Fitting a nanobody to a bacterial cytoskeletal protein

The surface that the binder covered was a stretch of beta strands and adjoining loops on a polymer-forming cytoskeletal protein from bacteria, with hydrophobic, polar and charged side chains lying close together. The binder was a nanobody, a single antibody domain with three variable loops, CDR1 to CDR3. Every structure and binding change described here was predicted by computation, and none was observed in an experiment.

Target sequence: MSMSPEEKKPVTETSLTKALSRLGQNLIIDGTISGSDDLELAGNFSGKIDLPLHDLSIQKTARVKAEIKAKNVFIHGELDGKLQAERVVIGETGRFSGELIASKVSIQNGARFKGQIKISKDYQP

Starting nanobody sequence: QVQLQESGGGLVQAGGSLRLSCTTSGFTAHILIMSWFRQAPGEEREFVGAINVKGGSTYYADSVKGRFTISRDNAKNTFYLQMNSLKTEDTAVYYCAASFIESDNLDDEDEYDYWGQGTQVTVSS

Residues were numbered sequentially along each chain, without an antibody numbering scheme. A script made each candidate by swapping residues in the baseline, the best design up to that point. The first baseline, the starting nanobody, could not be placed on the target with confidence.

The first candidate changed isoleucine 101 to tryptophan in CDR3 and was predicted to impair binding. Neither version had a dependable pose, so no contact could explain the result.

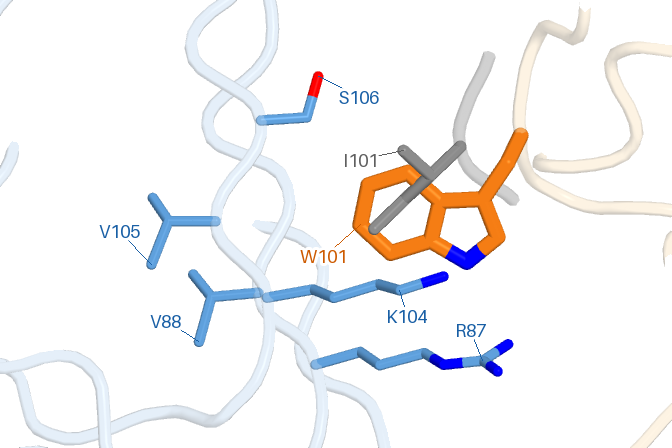
Isoleucine 101 to tryptophan, with the old side chain gray, the new one orange, and target residues including Arg87, Lys104 and Val105 blue. These views use one predicted model apiece and draw its polar contacts as dashes; the description keeps to bonds found in a majority of the models.

Swapping phenylalanine 100 to isoleucine left predicted binding about the same. This candidate did settle into a credible pose, with its Ile100 against the target's Asn72, Phe74 and Arg87, but the swap was not kept.

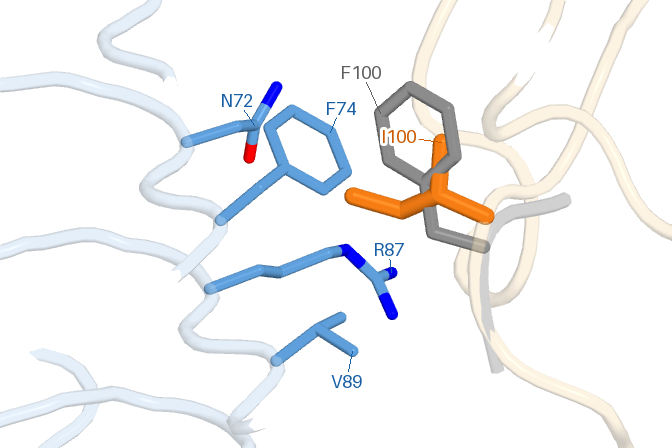
Phenylalanine 100 to isoleucine, with target Asn72, Phe74, Arg87 and Val89.

For tyrosine 114 to lysine, also in CDR3, the predicted effect was negative. A flexible, positively charged chain replaced an aromatic ring, but with both poses uncertain the cause remained unknown.

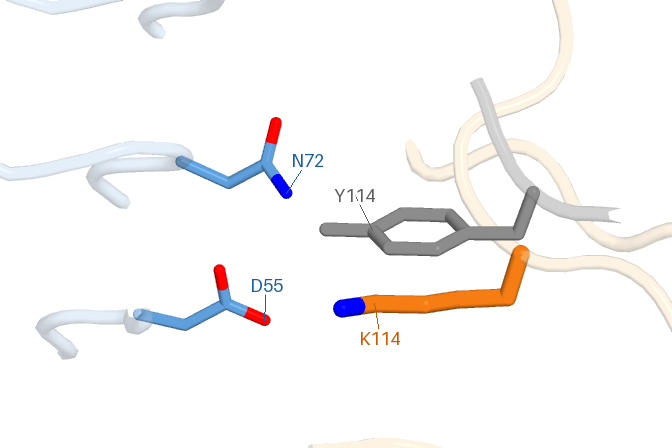
Tyrosine 114 to lysine, with target Asp55 and Asn72.

Changing phenylalanine 100 to leucine was predicted to impair binding. Leucine differs from isoleucine only in where it branches, and without a reliable pose there were no contacts to show why it fared worse.

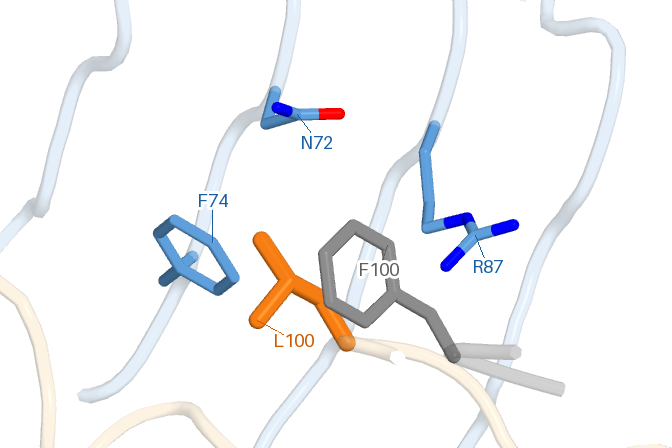
Phenylalanine 100 to leucine, with target Asn72, Phe74 and Arg87.

In CDR1, phenylalanine 27 to isoleucine had a negative predicted effect. The side chain stayed hydrophobic while losing its ring, but its partners could not be identified in either version.

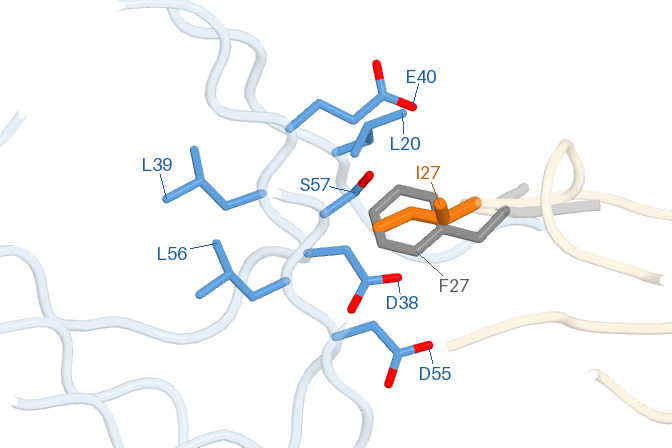
Phenylalanine 27 to isoleucine, with target residues including Leu20, Glu40 and Leu56.

The swap of histidine 30 to valine, in the same loop, was predicted to impair binding. The placement was again too uncertain to supply a reason, and the starting nanobody remained the baseline.

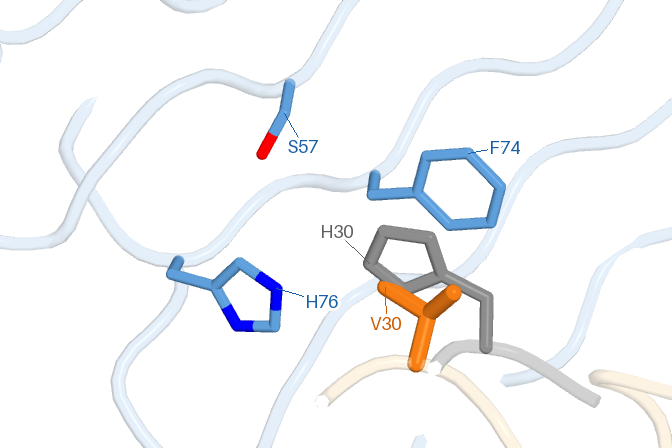
Histidine 30 to valine, with target Ser57, Phe74 and His76.

Changing isoleucine 101 to methionine was predicted to improve binding. The nanobody now took a well-defined pose, with its Met101 resting against the target's Arg87, Lys104 and Val105. Methionine is unbranched and flexible, so it may have fitted along these strands more easily than branched isoleucine or bulky tryptophan. This candidate became the baseline.

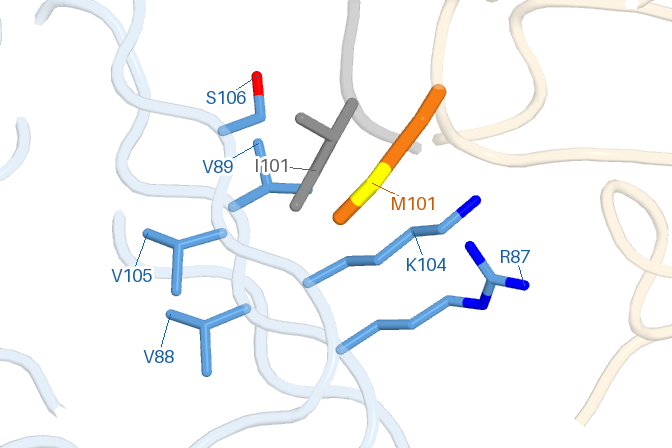
Isoleucine 101 to methionine, with target residues including Arg87, Val89, Lys104 and Val105.

On that baseline, phenylalanine 100 to asparagine had a negative predicted effect. The binder's Phe100 had lain against the target's Asn72 and Phe74, whereas the candidate had no clear placement. A small polar amide probably could not replace the ring's broad packing surface.

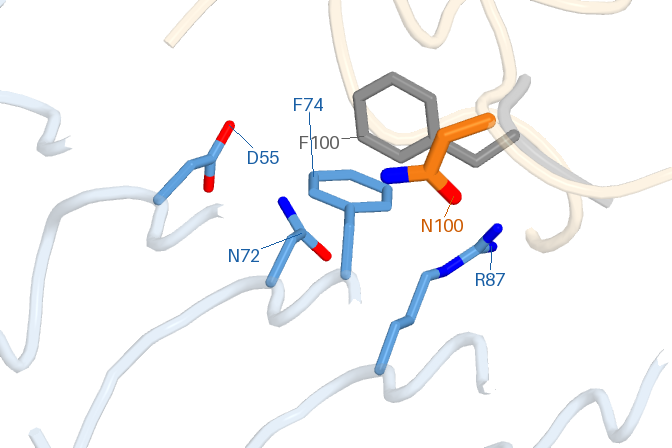
Phenylalanine 100 to asparagine, with target Asp55, Asn72, Phe74 and Arg87.

Swapping glutamate 111 to alanine in CDR3 made little difference to predicted binding. The binder's Glu111 had formed a salt bridge, a pairing of opposite charges, with the target's Lys104, and alanine made no lasting contact. However, the pose shifted and the binder's Lys54 gained a salt bridge to the target's Glu92, perhaps offsetting the loss. The baseline kept Glu111.

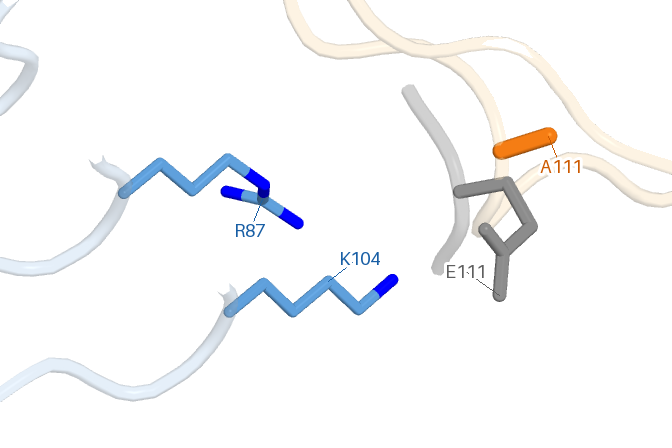
Glutamate 111 to alanine, with target Arg87 and Lys104.

For phenylalanine 100 to glutamine, the predicted effect was strongly negative. The ring's contact with the target's Asn72 and Phe74 gave way to an uncertain pose. Glutamine is longer than asparagine, so extra reach apparently did not make an amide suit this site.

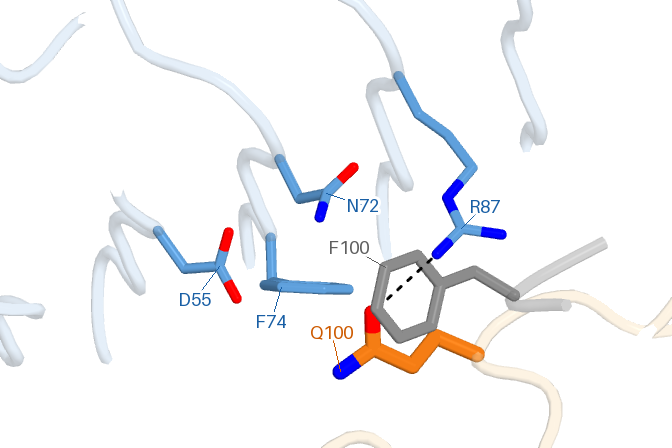
Phenylalanine 100 to glutamine, with target Asp55, Asn72, Phe74 and Arg87.

The next candidate combined histidine 30 to phenylalanine with phenylalanine 100 to proline and was predicted to impair binding greatly. In the baseline, His30 had touched the target's Phe74 and His76, and Phe100 its Asn72 and Phe74. No reliable pose remained. Proline may have distorted CDR3 by restricting its backbone, but neither swap was tested alone, so the loss could not be assigned to either.

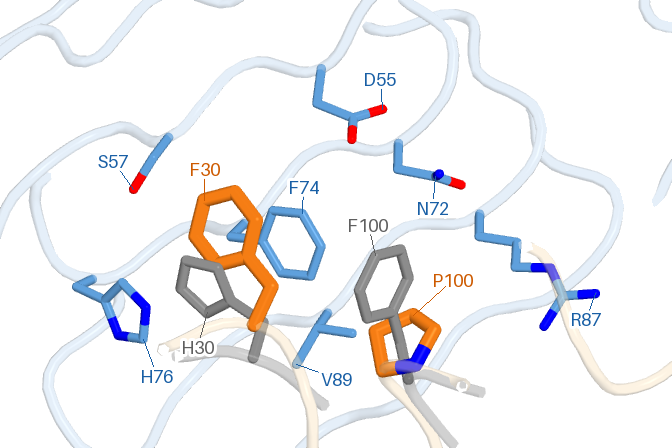
Histidine 30 to phenylalanine and phenylalanine 100 to proline, with target residues including Asn72, Phe74 and His76.

Together, glycine 26 to leucine in CDR1 and tyrosine 114 to arginine had a large negative predicted effect. The binder's Gly26 had made no consistent contact, while its Tyr114 had hydrogen-bonded to the target's Asp55 and Asn72. The candidate could not be placed reliably. Reduced backbone freedom at 26, the new charge at 114, or both might have been responsible.

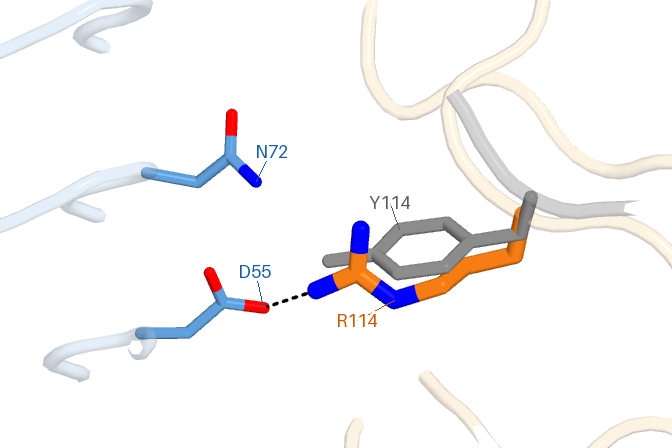
Tyrosine 114 to arginine, with target Asp55 and Asn72.

Changing histidine 30 to leucine was predicted to impair binding severely. Histidine had packed against the target's Phe74 and His76, and with leucine the pose became uncertain. Taken with the earlier valine result, this suggested that a flat, partly polar ring suited those target rings better than an aliphatic side chain. The baseline still carried only the Met101 swap.

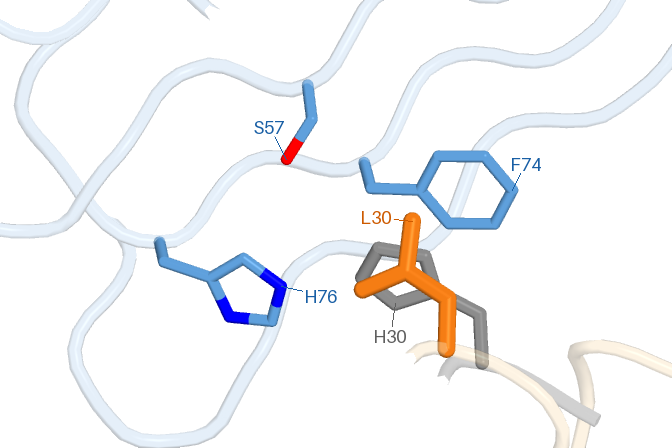
Histidine 30 to leucine, with target Ser57, Phe74 and His76.

A candidate pairing aspartate 113 to alanine with tyrosine 114 to glycine was predicted to improve binding. In CDR3, Asp113 had packed against the target's Arg87 and formed a salt bridge with it, but had also sat near the target's negatively charged Glu86. Ala113 kept only the packing. Gly114 gave up the hydrogen bonds to the target's Asp55 and Asn72, and as the pose shifted the binder's Gln3 lost contact with the target's Leu16.

Relief of charge repulsion or a more flexible loop may have outweighed these losses, although the contributions of the two swaps could not be separated. Both entered the baseline.

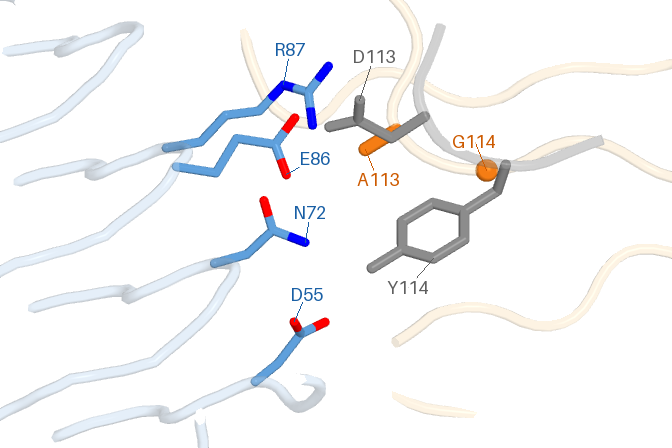
Aspartate 113 to alanine and tyrosine 114 to glycine, with target Asp55, Asn72, Glu86 and Arg87.

For serine 99 to glutamate in CDR3, the predicted effect was positive. Serine had no regular partner, whereas the longer, negatively charged glutamate lay against the target's Arg87 and formed a salt bridge with it. The pose shifted, so that the binder's Glu111 gained backbone hydrogen bonds to the target's Arg87 and Lys104, while Met101 lost contact with the target's Val89. The new polar interactions plausibly explained the gain, and Glu99 was carried forward.

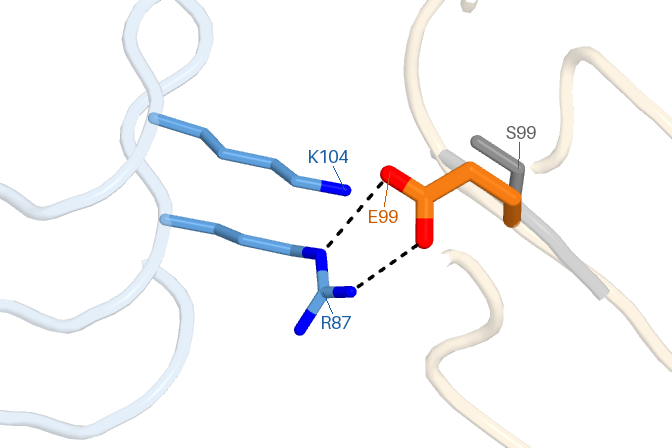
Serine 99 to glutamate, with target Arg87 and Lys104.

Swapping tyrosine 112 to serine was predicted to impair binding sharply. The tyrosine had only grazed the target's Arg87, yet without it no dependable pose was found. So slight a contact did not explain the result, and the ring may instead have supported the shape of CDR3.

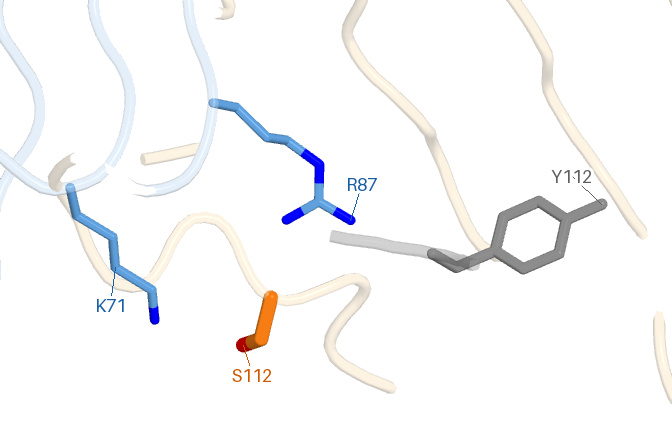
Tyrosine 112 to serine, laid onto the earlier design's pose, with target Lys71 and Arg87.

The predicted effect of phenylalanine 27 to asparagine was strongly negative. The binder's Phe27 had nestled among the target's Leu20, Glu40, Asp55, Leu56, Ser57 and Phe74, and the candidate had no settled placement. Since isoleucine had also done worse here, the site probably favored a large, flat ring over hydrophobicity alone. The baseline was unchanged.

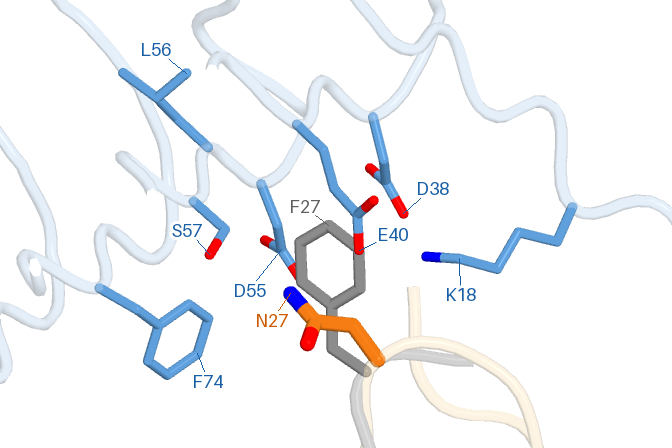
Phenylalanine 27 to asparagine, laid onto the earlier design's pose, with target residues including Glu40, Leu56 and Phe74.

Changing phenylalanine 100 to tyrosine was predicted to improve binding, and the swap was kept. Both rings lay against the target's Asn72 and Phe74, so the contacts did not reveal what the added hydroxyl contributed. Tyrosine was, however, the only replacement tried here that preserved an aromatic ring.

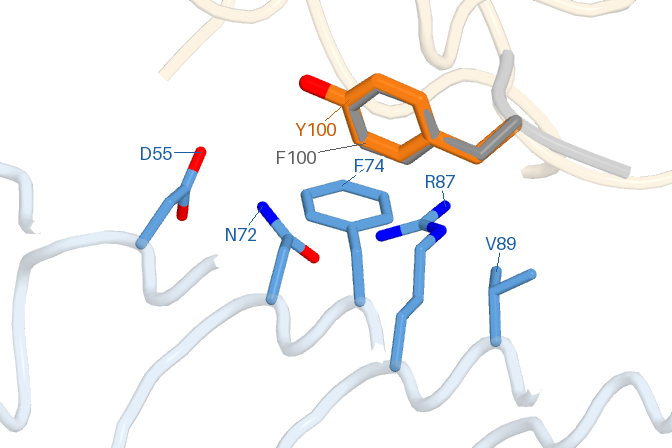
Phenylalanine 100 to tyrosine, with the old binder laid onto the new pose and target residues including Asn72 and Phe74.

This candidate was the best design overall. It differed from the starting nanobody by Glu99, Tyr100, Met101, Ala113 and Gly114, all in CDR3, and was predicted to bind far better, through a confidently modelled interface.

Final nanobody sequence: QVQLQESGGGLVQAGGSLRLSCTTSGFTAHILIMSWFRQAPGEEREFVGAINVKGGSTYYADSVKGRFTISRDNAKNTFYLQMNSLKTEDTAVYYCAAEYMESDNLDDEDEYAGWGQGTQVTVSS

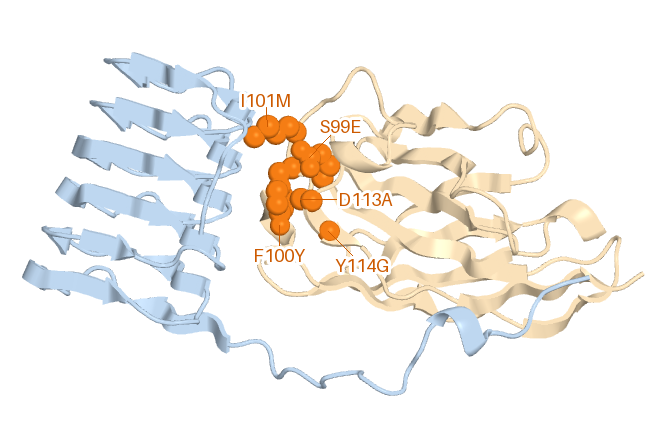
The whole final complex, with the target pale blue, the binder pale orange, and side chains that differ from the start as orange spheres.

On this target, the predictions favored a binder that gathered rings around the target's Phe74: phenylalanine at 27, histidine at 30, and tyrosine ahead of phenylalanine at 100. They also favored a flexible methionine at 101, which in the final model lay across the target's Arg87, Val89, Lys104, Val105 and Ser106. Glutamate at 99 paired with the target's Arg87, and glutamate at 111 with its Lys104, although the latter side chain had been dispensable in an earlier baseline. Small residues at 113 and 114 were favored as a pair. In the binder's framework, Gln1 hydrogen-bonded to the target's Asp38, Leu53 and Asp55, and Gln3 touched its Lys18, but neither position was varied.

The predictions argued against aliphatic or small polar replacements at 27, aliphatic ones at 30, amides or leucine at 100, tryptophan at 101 and probably a positive charge at 114. They also favored keeping the binder's Tyr112, however little of the target it touched.